Client: The target is a DUF1772-domain-containing protein from Mortierellaceae.

Target sequence: MVGKSLTVASIGLFAGVALSYNSIIMPSLRKISSQNALPVWAHSYNVGKKFQVGFILTSLVTGVSVYSRTENPYYLAGSLIMTSIIPYTLAFIMPVNNTLLSILDGKKSDSNIERLLTKWDQLHFGRTLMGVAAFGLVLFGELS

Starting nanobody, numbered sequentially: EVQLVESGGGLVQAGGSLRLSCVASGITVGTSDLAWYRQPPGNERDWVATIWGILIGYADSVKGRFTVSRDNAKNTLYLQMNSLEPEDTATYYCWDDKNEIWGQGTLVTVSS

The predicted pose of the binder on its target:
């Protein structure tokens, strides 16, 4: 019971936080200048990634554990989707993060902030979809 | 050698439409990250729109009015500009992010 609850909760919290970036945080940042939006994005990203990594790791450990005890394939599938978020981030989002942080440090021109934040938001939506899909799978696994 | 050639600029009345073209050579438009920028008279270049693979992004100032697309057979990037406003007057540039190459630009003038 504890392992199932932790798996569902960690994935659900990940999906909720991820969705809040697409639905609340990034649209709110478009209401201010790009120059002011960038440091706010950087702070929220640095804080938010700590929670999201914790949820991914929790869901991996507990989801695999539940699968090994119950043979419920939905927990394994959910854990695999959550783990796939890491290589997706490294391949597609980290280059955008690094460029945005270089602009914040004054190492690159700030003319691309709006473009890069837009790219980030769209790429991040891929992580949101992965989280929501994983959440649906483990919820379905609970009901079946 | 990477080259980007813009065309389709001209004079148009407010509310009108234009389609800009960017013909590429030395790269494949279908697999490249390409963007449109514009430089209003006396101002800095501003981002307009970008294609990133299957994803498309627009600056808020043009969203809903401009559409970017590509034709892989012609290796061409397009910018369809509708509901043009005098504030859209600028030289429009095609940009290849990977190679950091600009086109020569095409002037768009929107009269009121």
């Amino acid at each position: 019971m504890v392992g199932k609850s932790l798996t569902v909760a960690s994935i659900g919290l990940f999906a909720g936080v991820a969705l809040s970036y697409n639905s609340i945080i990034m649209p709110s940042l478009r209401k201010i200048s790009s120059q002011n939006a960038l440091p706010v994005w950087a702070h929220s990203y640095n804080v938010g990634k700590k929670f999201q990594v914790g949820f991914i790791l929790t869901s991996l450990v507990t989801g695999v554990s539940v699968y090994s005890r119950t043979e419920n394939p939905y927990y394994l599938a959910g854990s695999l989707i959550m783990t796939s978020i890491i290589p997706y981030t490294l391949a597609f989002i980290m280059p955008v993060n690094n460029t945005l942080l270089s602009i914040l440090d004054g190492k690159k021109s700030d003319s691309n902030i709006e473009r890069l934040l837009t790219k980030w938001d769209q790429l991040h939506f891929g992580r949101t979809l992965m989280g929501v899909a994983a959440f649906g799978l483990v919820l379905f696994g609970e009901l079946s | 050698e990477v080259q980007l050639v813009e065309s389709g600029g001209g004079l148009v009345q407010a509310g009108g439409s234009l389609r800009l073209s960017c013909v590429a050579s030395g790269i494949t438009v279908g697999t490249s990250d390409l963007a449109w920028y514009r430089q209003p008279p006396g101002n800095e270049r501003d981002w307009v729109a970008t294609i990133w693979g299957i994803l498309i992004g627009y600056a808020d100032s043009v969203k809903g009015r401009f559409t970017v697309s590509r034709d892989n057979a012609k290796n061409t990037l397009y910018l369809q500009m509708n509901s043009l406003e005098p504030e859209d007057t600028a030289t429009y540039y095609c940009w290849d992010d990977k190679n950091e190459i600009w086109g020569q630009g095409t002037l768009v003038t929107v009269s009121s």

Consultant: The structures are models, so every effect on binding is predicted rather than measured.

Client: What does the binder mutation D33E do?

Consultant: D33, in CDR1, forms a salt bridge with target K119. Predicted binding is improved, and D33E enters the parent sequence. Glutamate pairs with target R115 as well as K119, probably because its extra methylene extends the charge's reach.

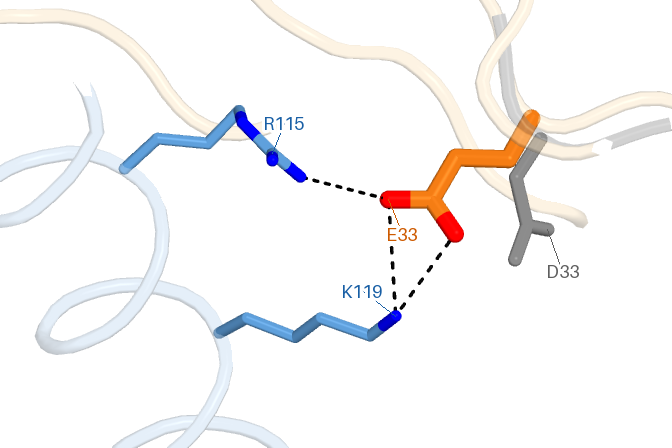
D33E beside target R115 and K119, with the old side chain gray, the new one orange and target residues blue. Dashes in these pictures mark polar contacts in a single prediction; the text counts only contacts that most of the models share.

Client: And L55W, in CDR2?

Consultant: L55 only grazes target Q122. Predicted binding is essentially unchanged, so the parent sequence stays. W55 rests against Q122 and binder W52 gains contact with target L123, but this packing apparently adds little.

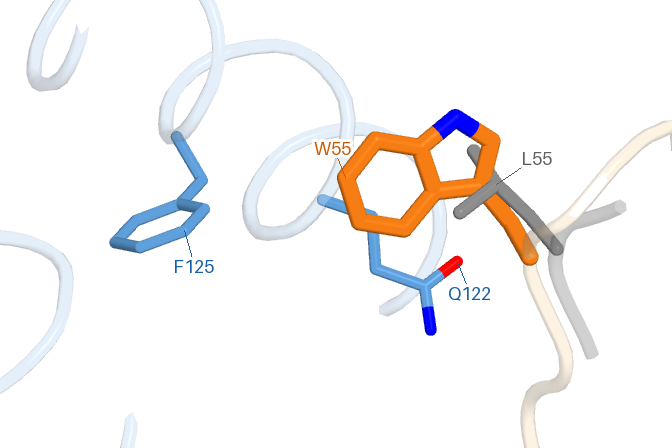
L55W near target Q122 and F125.

Client: What about T50I+I56R+D97G?

Consultant: In CDR2, T50 brushes target R115 and I56's backbone hydrogen-bonds to target Q122. In CDR3, D97 salt-bridges R115. This variant underperforms in silico. I50 lies against R115 and R56 keeps the backbone bond, while G97 loses contact. Removing an acid and adding arginine near a basic surface may hurt, though no mutation is isolated.

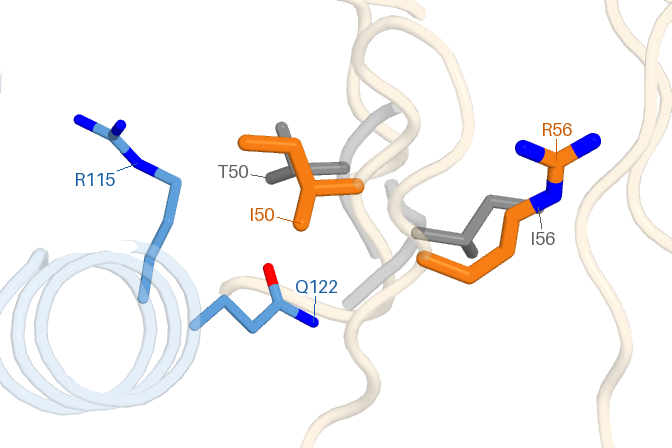
I56R and T50I with target R115 and Q122.

Client: How does I56K+Y58L fare?

Consultant: Both CDR2 residues make backbone hydrogen bonds, I56 to target Q122 and Y58 to target R30. The variant performs about the same in silico and is not kept. Both bonds persist, plausibly because backbone bonds can tolerate different side chains.

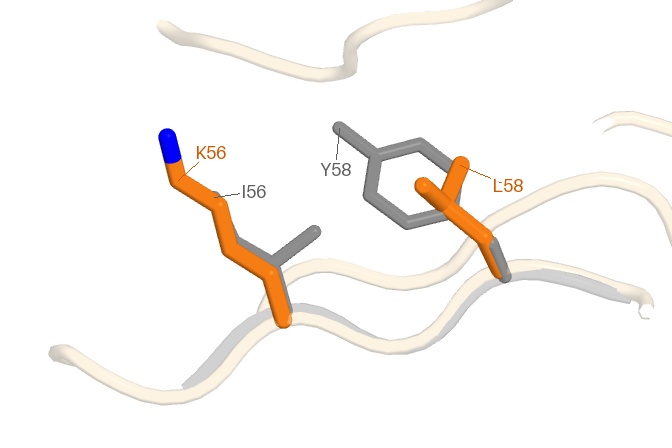
Y58L and I56K, with no target residue near enough to draw.

Client: And I54F+L55W+I56T?

Consultant: I54 has no stable target contact, while L55 skims target Q122 and I56 makes its backbone bond there. This variant is expected to be a stronger binder and becomes the parent sequence. F54 makes no lasting contact, W55 lies against Q122 and T56 keeps the bond. Binder E33 and W52 gain packing against target K119 and L123, respectively. Since L55W alone is neutral, the gain presumably involves the other mutations or the combination.

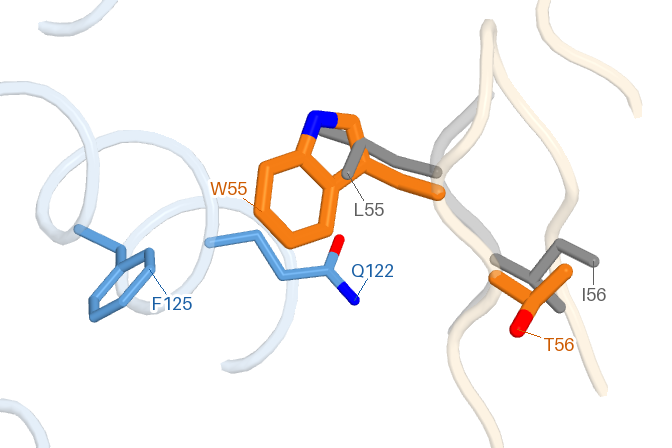
L55W and I56T beside target Q122 and F125.

Client: What happens with E33D+G57S+Y58M?

Consultant: E33 bridges target R115 and K119, G57 lightly touches target T118 and Q122, and Y58 has its backbone bond to target R30. Predicted binding is sharply reduced. D33 reaches only K119, S57 still makes marginal contact, and M58 loses the bond. The shorter acid probably contributes, as it undoes the earlier gain.

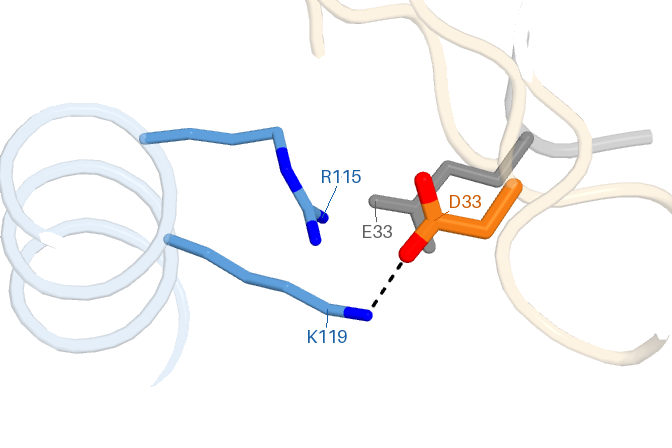
E33D with target R115 and K119.

Client: And E33L+W55M+Y58R?

Consultant: These replace the binder's partners for target R115 and K119, Q122, and R30, respectively. The variant is expected to be a much weaker binder. It has no reliable modeled placement, so new contacts cannot be read. Losing the acid is one plausible cause.

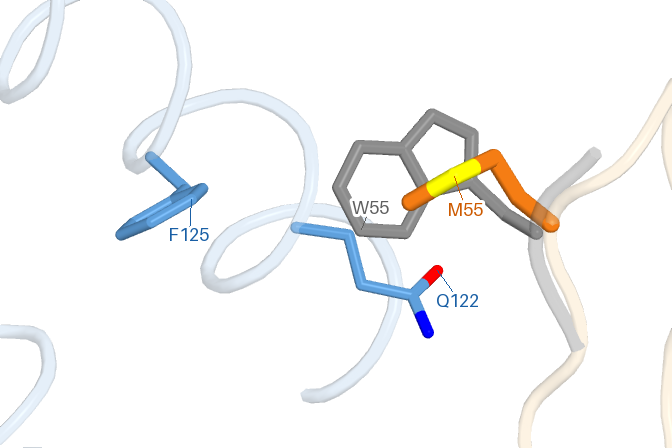
W55M near target Q122 and F125, with the variant overlaid on the parent's pose.

Client: What about G57N+Y58F?

Consultant: G57 sits at the edge of target T118 and Q122, and Y58 bonds to target R30 through the backbone. The variant underperforms badly in silico, and its position on the target is uncertain. Asparagine may disturb a backbone shape that glycine allows, but no contacts can confirm that.

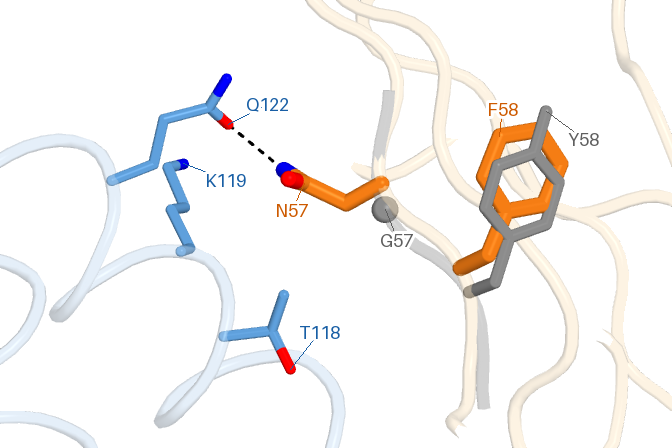
G57N and Y58F with target T118, K119 and Q122.

Client: Does D97F change anything?

Consultant: D97 pairs with target R115. Predicted binding is reduced. F97 leans on R115 without a complementary charge, and binder E33 loses its packing against target K119. A bulky, uncharged ring seems less suited to this basic patch than an acid.

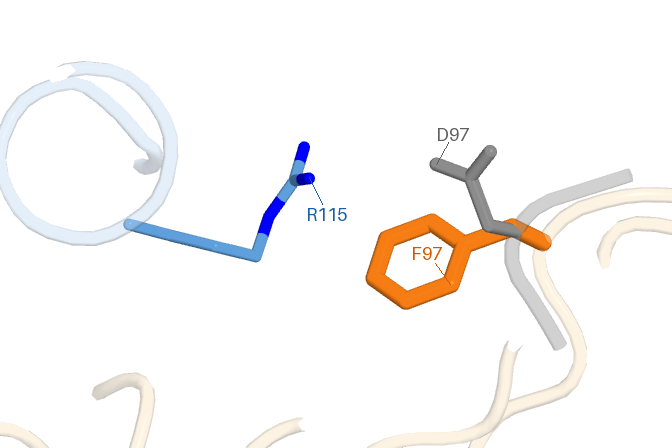
D97F beside target R115.

Client: How about W52L+G57L?

Consultant: W52, in CDR2, lies against target K119, Q122 and L123 and hydrogen-bonds to Q122, while G57 grazes target T118 and Q122. Predicted binding is about level, so the parent sequence stands. L52 retains only K119 and binder T56 loses its backbone bond, but L57 covers T118, K119 and Q122. That new packing may offset the losses.

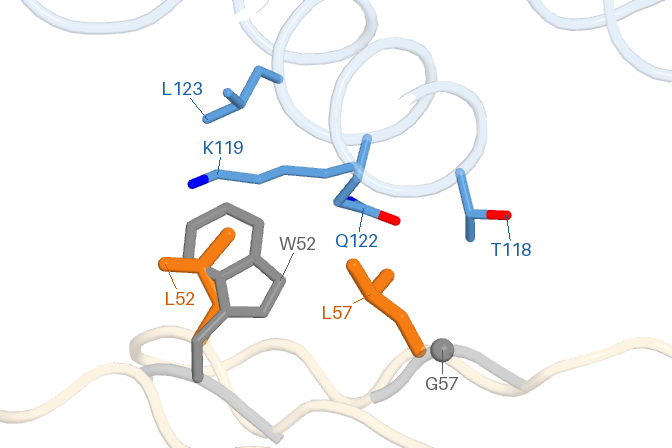
G57L and W52L among target T118, K119, Q122 and L123.

Client: And W55Y?

Consultant: W55 rests on target Q122. The variant is expected to be a weaker binder. Tyrosine rests there too, so the contacts do not explain the difference.

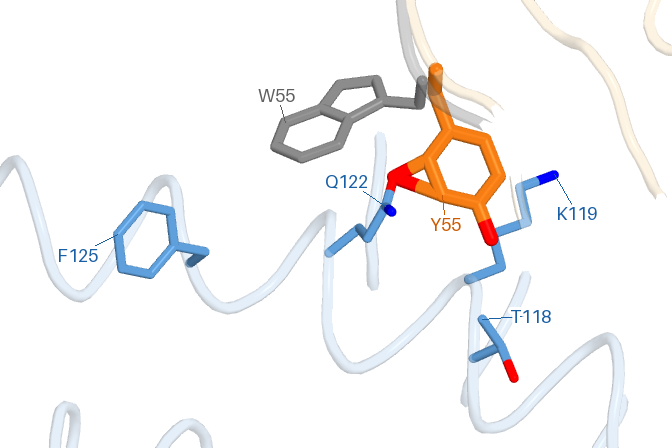
W55Y with target T118, K119, Q122 and F125.

Client: What does D97E+E100D do?

Consultant: In CDR3, D97 salt-bridges target R115, while E100 has no persistent target contact. The variant outperforms in silico and becomes the parent sequence. Neither new residue holds a steady contact, which leaves the gain unexplained. Both charges remain, but the salt bridge from binder position 97 appears dispensable.

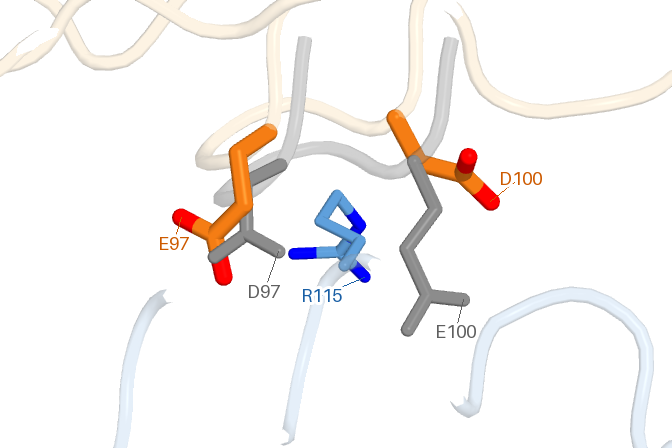
D97E and E100D with target R115.

Client: And E33F?

Consultant: E33 pairs with target R115 and K119. Predicted binding is greatly reduced, and no dependable bound arrangement emerges. As a lone mutation, this is good evidence that the glutamate helps anchor the binder, although the ring's bulk may also interfere.

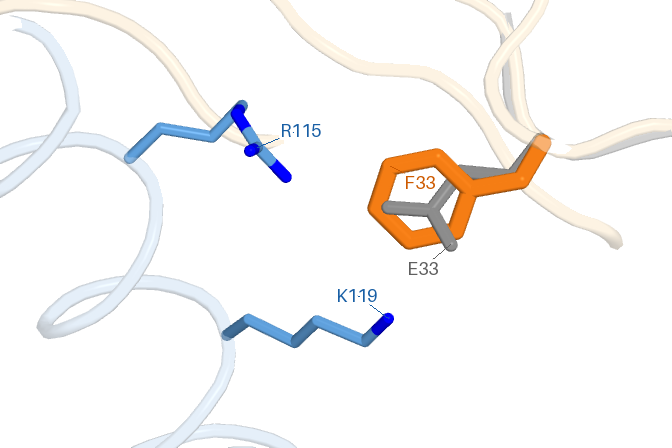
E33F near target R115 and K119, with the variant overlaid on the parent's pose.

Client: What about Y58L+W95I?

Consultant: Y58 now just brushes target E114, and W95, in CDR3, lies against target R115. The variant underperforms by a wide margin in silico. I95 loses contact, and binder W52 lets go of target K119 and Q122, although L58 gains a backbone bond to target R30 and binder E97 bridges R115. Since Y58L is tolerated alongside I56K, losing tryptophan's broad face against arginine is the likelier cause.

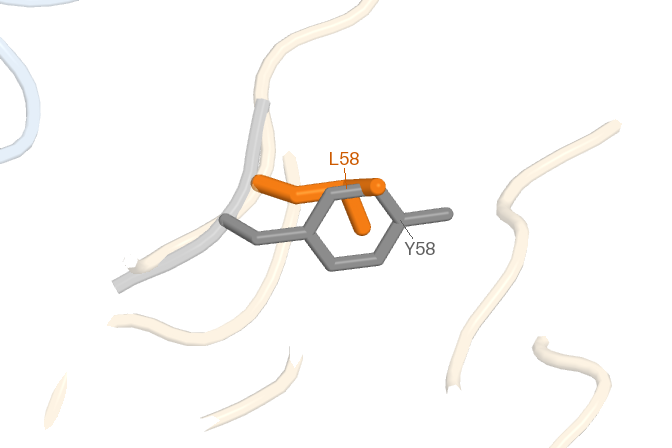
Y58L, with no target residue close enough to show.

Client: How does E33D+T56A+G57P do?

Consultant: E33 bridges target R115 and K119, T56 has the backbone bond to target Q122, and G57 skims target T118 and Q122. A far weaker binder is expected. D33 and A56 lose contact, while P57 presses on T118. Binder W52 loses its Q122 hydrogen bond, and binder W55 its packing against target F125. Binder E97 takes over the salt bridges, apparently without compensating. Proline may distort CDR2, compounding the shortened acid.

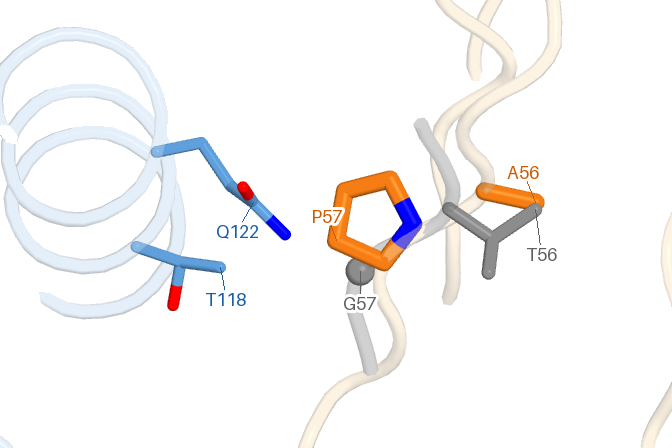
G57P and T56A beside target T118 and Q122.

Client: And A59R?

Consultant: A59, in CDR2, makes glancing contact with target E114. Predicted binding is reduced. R59 forms a salt bridge with E114, but binder W52 loses its hydrogen bond to target Q122 and binder W55 leaves target F125. Accommodating the long arginine may shift the loop, costing more than the bridge provides.

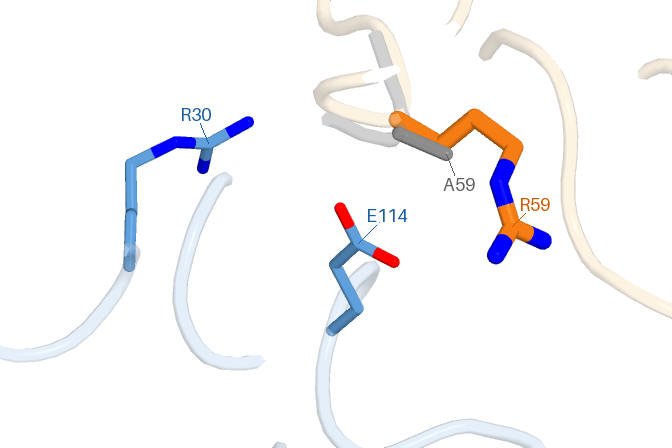
A59R with target R30 and E114.

Client: Which design comes out best overall?

Consultant: The one carrying D33E+I54F+L55W+I56T+D97E+E100D. It is expected to be a much stronger binder than the starting nanobody, with moderate confidence in its modeled interface.

Final sequence: EVQLVESGGGLVQAGGSLRLSCVASGITVGTSELAWYRQPPGNERDWVATIWGFWTGYADSVKGRFTVSRDNAKNTLYLQMNSLEPEDTATYYCWDEKNDIWGQGTLVTVSS

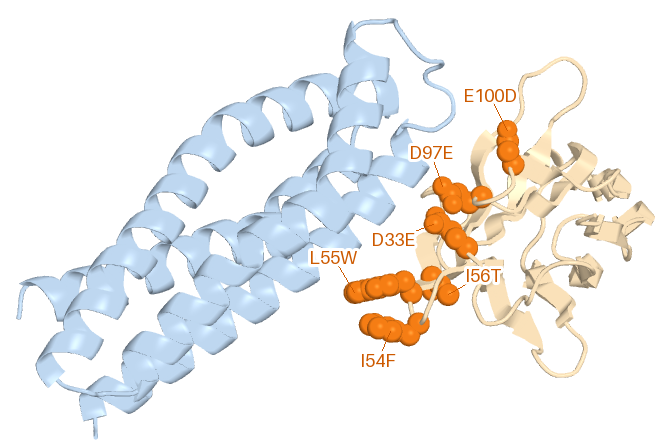
The final complex, with the target pale blue, the binder pale orange and side chains that differ from the start as orange spheres.

Client: So what does this target want from a binder?

Consultant: The predictions favor acidic and aromatic side chains along the target's helical stretch from E114 to F125. Binder position 33 prefers glutamate, long enough to reach target R115 and K119. Binder W95 lies against R115, framework Y37 hydrogen-bonds to target N112 and R115, and framework W47 covers target E114, R115 and T118, though no variant tests those framework residues.

In CDR2, they favor W52 and W55 around target Q122, extending to target L123 and F125, with a backbone bond from T56. Leucine at binder position 52 is tolerated alongside G57L. Position 97 does best as an acid, even without a steady contact.

They argue against shortening or neutralizing binder E33, replacing W55 with tyrosine, or putting arginine at 59. Variants that remove W95 or place serine, asparagine or proline at 57 also fare poorly, though each carries other mutations that may share the blame.